The target is a HicA family toxin from a type II toxin-antitoxin system of a Chloroflexota bacterium: MDQPIRYRALLELVPHYGVFEDPRRGKGSERLWIRQLPDGSKRSIPVTCHHTGDVVGVGLVKAIRRRLLLTEKDGVPDEEFYARK

The starting binder is an antibody Fv: VH: EVQLVESGGGVVQPGRSLRLSCAASGFTFSDSVMHWVRQAPGKGLEWVAVILTEGNQKYYADSVKGRFTISRDNSKSTLYLQMNNLRAEDTAVYYCARGGRRRRRRRRRRGSTGLYWGQGTLVTVSS VL: QSVLTQPPSVSAAPGQKVTISCSGSSSRMRLYLISWYQQLPGTAPKLLIYDNNKRASGIPDRFSGSKSGTSATLGITGLQTGDEADYYCGTIDYVTQKYVFGGGTKLTVL

Folding the sequences together gives this model.
């Protein structure tokens, strides 16, 4: 089950899965997050954050996980996703 | 026809360095994830490293991390493996392998896990 | 960390069917795509099956793949002496981003 998480905590979690912010993209509070996979697939999603302490709501967490292929359907169980340091 | 030709293998002393190359043809090199896989004499396949299509993401087996560097030159369709501080246990045939291709249209959630292999180059680390 | 386990060896007579199993160590591997490789003595590995059940180009239909849960199976029918080889399964661990091979299965045709 997905849950809200602080932006800073999410930023620290996602690099474990090969997700990074595109250094060539990002305007104001919008950042482009990219996941490249060793199977050749590439996924991206724009993520809006005004402050690193902001809470990313359940809806956006679901969209990020779905778009970046980080759901249980994709082989990343909820408990593993949220248990990252 | 996909072709992968490894070179640069040879006999070296422990602690020395060696650089392997893999010349690729018959496919769009820059769209493919590339791997190195090795096989010690009489043993199974051991994955060594992968480099993604743009060259900015790399992953290594724990046994080689910190000593080996995978790299690619997309303009020359060439994959490299720099092997530093070589040890006897690094003795193996080293294979270049083409992995998943970058998809321009999304028909599937995942790319392919299939690998296409070169013929290998032998590296022997011996005193 | 993901582990793929294969039996060390299997055998069957010419003309028979054999299956080779590849069992995943983790429940998340239920969703992973498995590939199969044939390595004839003294040669490089060759892709047989990709994405669980799709034959690579030029592979005869007597080679088949299937997957149920965390376990994948390579099937070979109409066994020939030329099928004696080592067979490996492989996949990507989508949590660690590393490729994983099974330990290999030696097929003897007797």
């Amino acid at each position: 089950m997905d849950q809200p998480i602080r932006y800073r905590a999410l930023l620290e979690l996602v690099p474990h899965y090969g997700v990074f912010e595109d250094p060539r993209r990002g305007k104001g509070s919008e950042r482009l997050w990219i996941r490249q996979l060793p199977d050749g697939s590439k996924r991206s999603i724009p993520v809006t954050c005004h402050h690193t302490g902001d809470v990313v709501g359940v809806g956006l967490v679901k969209a990020i996980r779905r778009r970046l292929l980080l759901t249980e359907k994709d082989g990343v169980p909820d408990e593993e996703f949220y248990a990252r340091k | 026809e996909v072709q992968l030709v490894e070179s640069g293998g040879g006999v070296v002393q422990p602690g020395r360095s060696l650089r392997l190359s893999c010349a690729a043809s018959g496919f769009t090199f820059s769209d493919s994830v590339m791997h190195w896989v090795r096989q010690a004499p009489g043993k199974g396949l051991e994955w060594v490293a992968v480099i993604l299509t743009e060259g900015n993401q790399k992953y290594y087996a724990d046994s080689v991390k910190g000593r080996f560097t995978i790299s690619r030159d997309n303009s020359k369709s060439t994959l490299y493996l720099q092997m530093n501080n070589l040890r006897a246990e690094d003795t193996a045939v080293y294979y270049c392998a083409r992995g998943g291709r970058r998809r321009r249209r999304r028909r599937r959630r995942r790319g392919s896990t299939g690998l296409y292999w070169g013929q290998g180059t032998l590296v022997t680390v011996s005193s | 960390q993901s582990v793929l386990t294969q039996p060390p060896s299997v055998s069957a007579a010419p003309g028979q069917k054999v299956t080779i199993s590849c069992s995943g160590s983790s429940s998340r591997m239920r969703l992973y795509l498995i590939s199969w490789y044939q390595q004839l003595p003294g040669t490089a590995p060759k892709l047989l099956i990709y994405d669980n059940n799709k034959r690579a180009s030029g592979i005869p239909d007597r080679f088949s793949g299937s997957k149920s849960g965390t376990s994948a199976t390579l099937g070979i029918t109409g066994l020939q002496t030329g099928d004696e080889a080592d067979y490996y399964c492989g996949t990507i661990d989508y949590v660690t981003q590393k490729y994983v091979f099974g330990g290999g299965t030696k097929l003897t045709v007797l």

The site centres on a strand and loop running from Arg35 to Lys42, flanked by Tyr17 to Phe20 and by the region around Asp74. Binder residues carry H: or L: for the heavy or light chain, numbered sequentially along each, and residues without a prefix are the target's.

Nothing here is measured: the structures are modelled, and every effect on binding is a computed judgement of the modelled interface. Each step tests one replacement against the reference, the best design so far.

## Step 1: H:R103Y

H:Arg103, in the arginine-rich CDR-H3, has no steady contact with the target. What happens if it becomes tyrosine?

The replacement is predicted to be tolerated, and the reference stays. Tyrosine finds no lasting partner either, which probably explains the indifference.

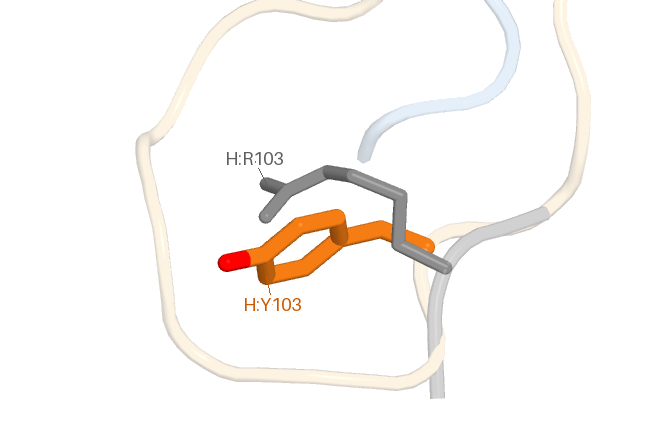
H:R103Y with the old binder overlaid on the new pose, old side chain gray and new orange; target residues are blue in close-ups, but none is near enough here. Here and below, any dashes link polar atoms that lie close in one sampled model; the description keeps to bonds found in a majority of the models.

## Step 2: H:R109T

H:Arg109 forms a salt bridge with Asp74. How does a small, neutral threonine compare?

It too is predicted to be tolerated, leaving the reference unchanged. Threonine only grazes Ser41 and Arg43, while L:Arg28 gains contact with Gly75. The salt bridge appears dispensable, perhaps because H:Arg110 also lies beside Asp74.

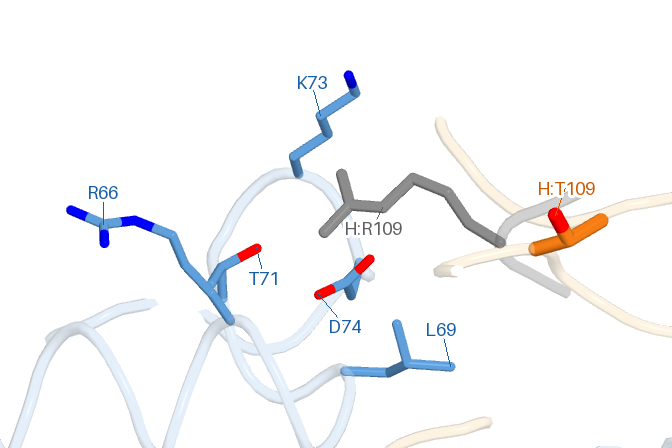
H:R109T near Arg66, Leu69 and Asp74.

## Step 3: L:Q97V

L:Gln97, in CDR-L3, rests against Tyr17 and Pro38 and hydrogen bonds to the Tyr17 backbone. What does valine do here?

The prediction is essentially neutral, so glutamine stays. Valine loses the hydrogen bond but touches both residues, and CDR-H2 trades several contacts for backbone bonds to Gln36. Nonpolar contact may be enough at this position.

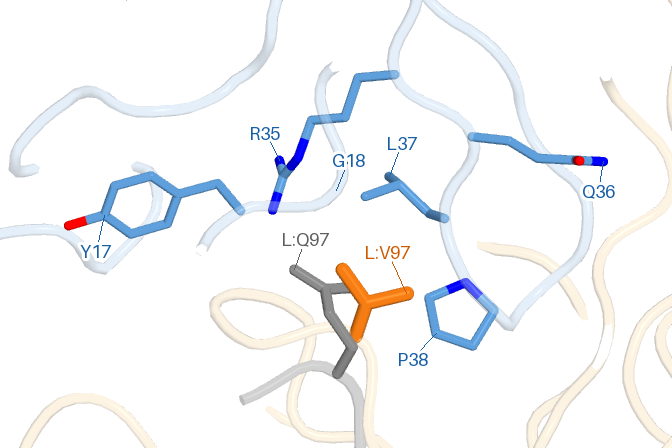
L:Q97V beside Tyr17 and Pro38.

## Step 4: H:G99P

H:Gly99, at the base of CDR-H3, has no consistent target contact. What comes of putting proline there?

Proline is predicted to be advantageous, and this design becomes the reference. Its ring lies against Asp39. H:His35 gains a hydrogen bond to the Pro38 backbone and H:Val33 meets Gln36 and Gly40, although H:Leu52 leaves Leu37 and Pro38. Proline plausibly fills a gap and stiffens the backbone beneath the target's loop.

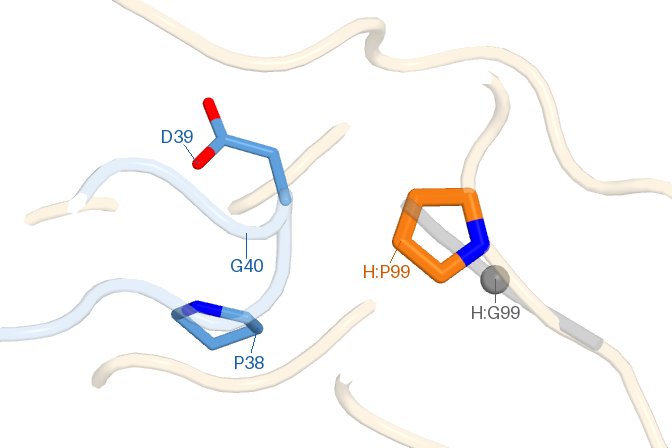
H:G99P with Pro38, Asp39 and Gly40.

## Step 5: H:L52D

H:Leu52, in CDR-H2, now leans on Gln36. Does a change to aspartate matter?

Aspartate is predicted to be tolerated but is not carried forward. It still touches Gln36, and H:Asn56 reaches Phe20, while hydrogen bonds to the Tyr17 and Gly18 backbones disappear. With polar Gln36 as its partner, this position seems not to need a hydrophobic side chain.

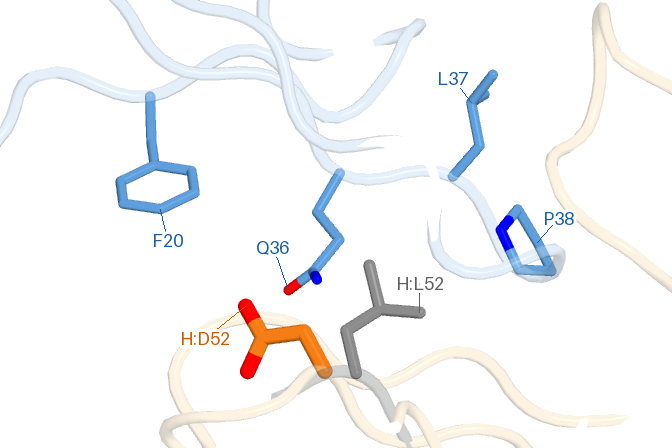
H:L52D among Phe20, Gln36, Leu37 and Pro38.

## Step 6: H:T53E

H:Thr53 sits against Gln36 and hydrogen bonds to it through both backbone and side chain. How does glutamate fare?

It is predicted to be severely damaging and is dropped. The model no longer places the binder reliably, so there are no new contacts to read. A longer, charged side chain may disturb the close fit around Gln36.

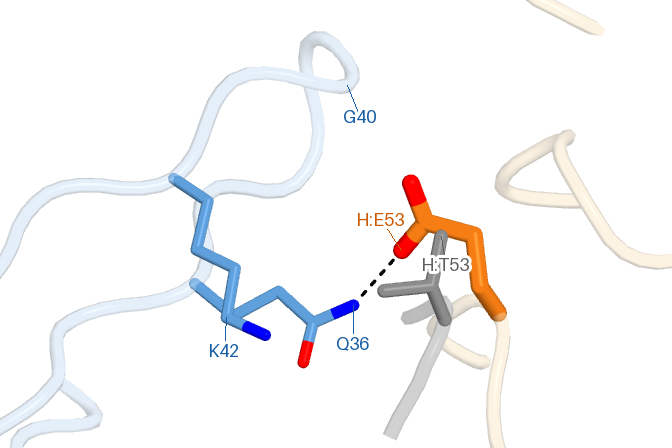
H:T53E next to Gln36, Gly40 and Lys42.

## Step 7: L:I92R

L:Ile92 lies against Pro38 and Asp39. What if arginine takes its place?

The predicted damage is large, and isoleucine stays. No trustworthy pose emerges. Although Asp39 offers an opposite charge, arginine is probably too long and polar for a spot pressed against a proline ring.

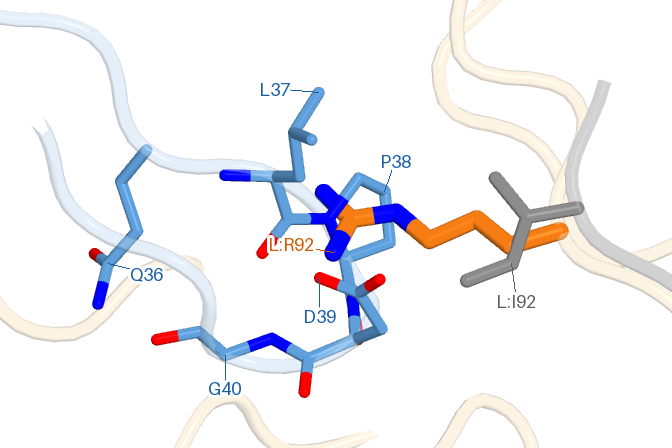
L:I92R overlaid on the earlier design's pose, with Leu37, Pro38 and Asp39.

## Step 8: L:Q97W

L:Gln97 currently touches Pro38 and bonds to the Tyr17 backbone. Is tryptophan a match for these neighbours?

This replacement is predicted to be strongly damaging and is discarded. The binder's placement becomes uncertain. Since valine was tolerated without the hydrogen bond, bulk is the likelier problem.

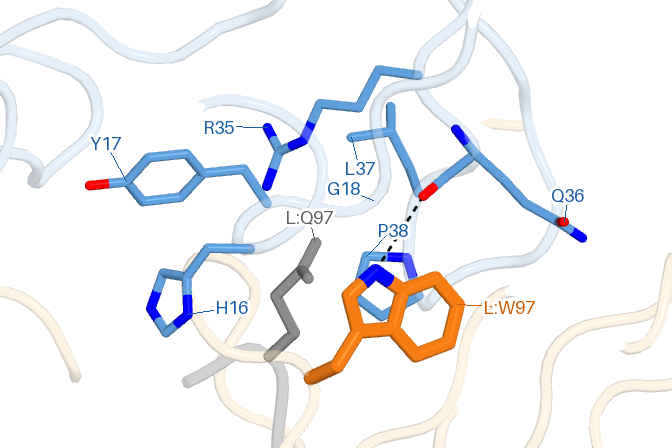
L:Q97W near Tyr17, Gln36 and Pro38.

## Step 9: H:R110Y

H:Arg110 makes a salt bridge with Asp74. What does tyrosine make of this position?

The change is predicted to be advantageous and gives a new reference. H:Tyr110 hydrogen bonds to Asp74 and lays its ring against Leu69. Elsewhere, H:Glu54 gains contacts with Gln36 and Lys42 as H:Thr53 eases off Gln36. Tyrosine seems to suit a mixed patch, serving an acid and a hydrophobic residue at once.

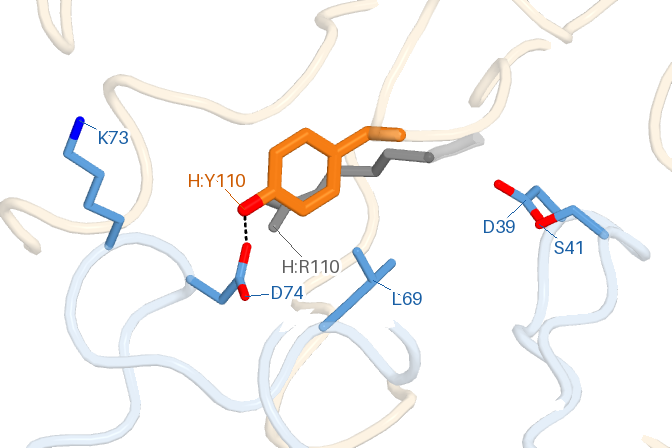
H:R110Y with Leu69, Lys73 and Asp74.

## Step 10: H:Y110F

H:Tyr110 touches Leu69 and bonds to Asp74. What happens when phenylalanine removes just the hydroxyl?

The result is predicted to be damaging, so tyrosine is retained. The ring still meets Leu69, but the bond to Asp74 is gone and several other contacts shift. This close comparison suggests that the hydroxyl matters as well as the ring.

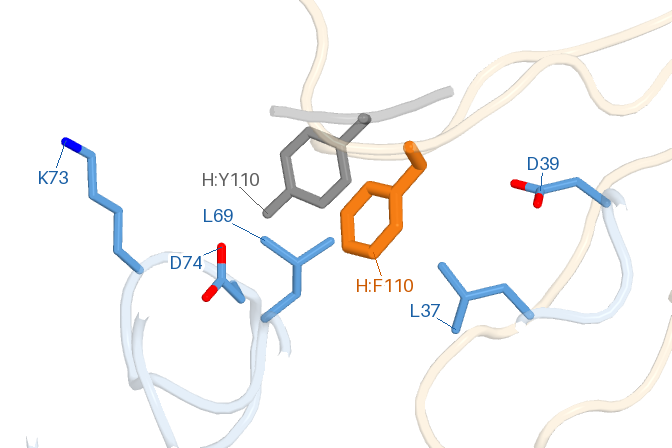
H:Y110F with Leu69 and Asp74.

## Step 11: H:G111L

H:Gly111 hydrogen bonds to Asp39 through its backbone. What follows from giving it a leucine side chain?

Leucine is predicted to be heavily damaging, and glycine remains. The model cannot settle on a bound arrangement. Glycine probably allows a close approach or a backbone turn that leucine prevents.

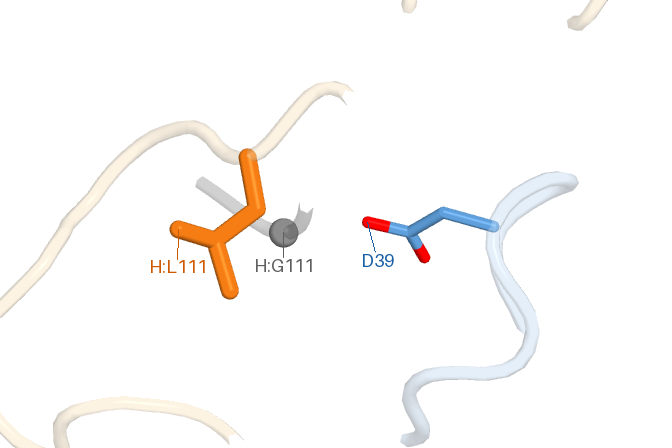
H:G111L beside Asp39.

## Step 12: H:Q57T

H:Gln57 lies along Gly18 and Phe20. How does the shorter threonine do?

It is predicted to be damaging and is set aside. Threonine only brushes Gly18 and misses Phe20. H:Tyr59 picks up a bond to the Gly18 backbone, but H:Glu54 loses contacts with Gln36 and Lys42. Reach appears to count here.

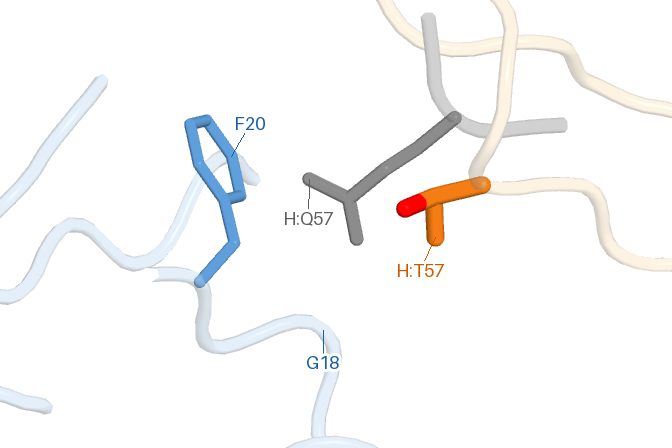
H:Q57T facing Gly18 and Phe20.

## Step 13: L:Y94R

L:Tyr94 makes a backbone hydrogen bond to Arg35, rests on Leu37 and Asp39, and hydrogen bonds to Asp39. Can arginine play the same part?

The prediction is that it is very damaging, and the reference holds. Only the backbone bond survives at this position, and H:Glu54 again loses contacts. Arginine forms no salt bridge with Asp39, so tyrosine's flat ring and well-placed hydroxyl seem more useful than a complementary charge.

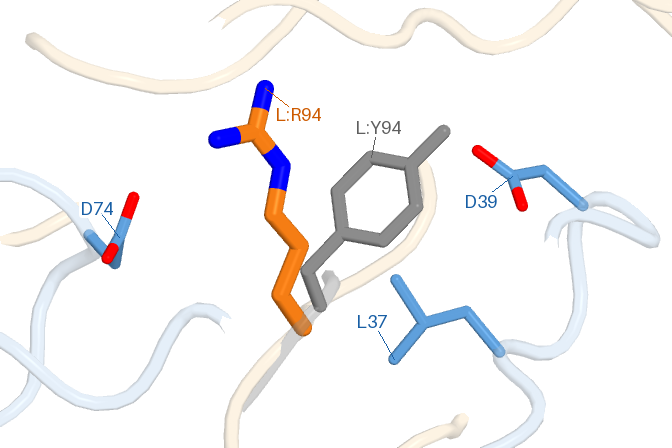
L:Y94R with Leu37, Asp39 and Asp74.

## Step 14: H:G55R

H:Gly55 makes only glancing contact with Phe20. What does arginine change?

Arginine is predicted to be advantageous, and the reference takes it up. It lies across Phe20 and hydrogen bonds to the Glu21 backbone. Its long side chain likely covers the aromatic ring well enough to outweigh the contacts lost from H:Gln57 to Gly18 and from L:Gln97 to Tyr17.

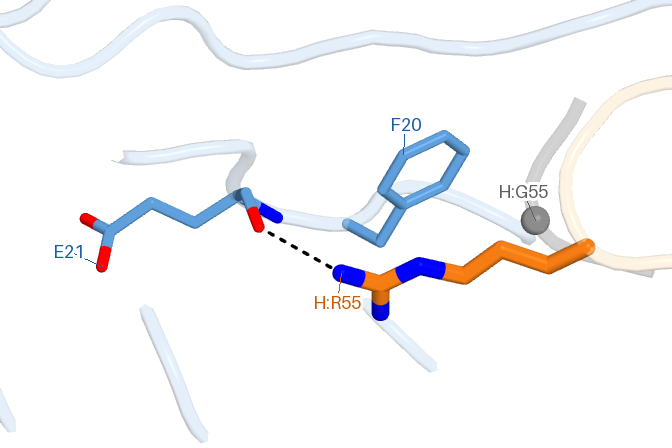
H:G55R with Phe20 and Glu21.

## Step 15: H:T53Y

H:Thr53 still holds Gln36 by backbone and side-chain hydrogen bonds. How does tyrosine compare?

Tyrosine is predicted to be damaging and is not adopted. It keeps those bonds and lies more closely against Gln36, while other contacts around Leu37 and Pro38 reshuffle. The contacts do not clearly explain the loss, though both residues tried here are larger than threonine.

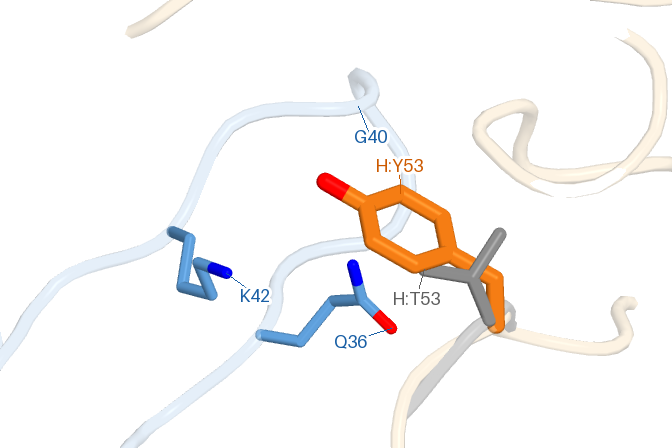
H:T53Y next to Gln36, Gly40 and Lys42.

## What this target wants

The best design carries H:G55R + H:G99P + H:R110Y. It is predicted to bind far better than the start, with a confidently modelled interface.

Its sequence is: VH: EVQLVESGGGVVQPGRSLRLSCAASGFTFSDSVMHWVRQAPGKGLEWVAVILTERNQKYYADSVKGRFTISRDNSKSTLYLQMNNLRAEDTAVYYCARPGRRRRRRRRRYGSTGLYWGQGTLVTVSS VL: QSVLTQPPSVSAAPGQKVTISCSGSSSRMRLYLISWYQQLPGTAPKLLIYDNNKRASGIPDRFSGSKSGTSATLGITGLQTGDEADYYCGTIDYVTQKYVFGGGTKLTVL

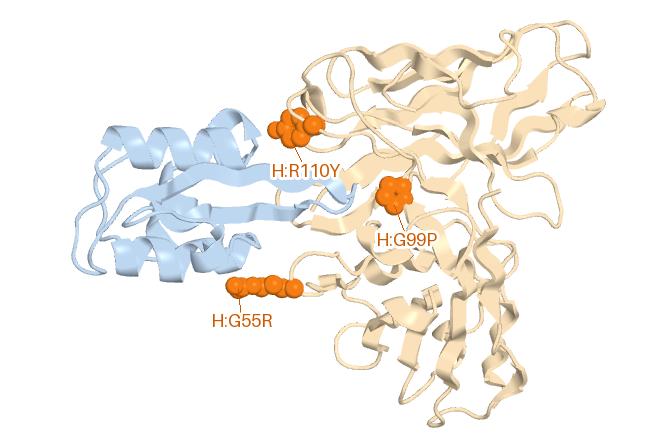
The final complex, with the target pale blue, the binder pale orange and the changed side chains as orange spheres.

The predictions favor a close fit around the target's Gln36 to Asp39: proline at H:99, glycine at H:111, a compact threonine at H:53, hydrophobic isoleucine at L:92 and tyrosine at L:94. On one flank, they favor long side chains that reach Phe20, namely H:Arg55 and H:Gln57. On the other, they favor H:Tyr110, with a ring for Leu69 and a hydroxyl for Asp74.

H:52, H:103 and H:109 each accept a very different residue, and L:97 accepts valine. The predictions argue against extra bulk at H:53, H:111 and L:97, against shortening H:57, and against arginine at L:92 or L:94, even with acidic Asp39 close by.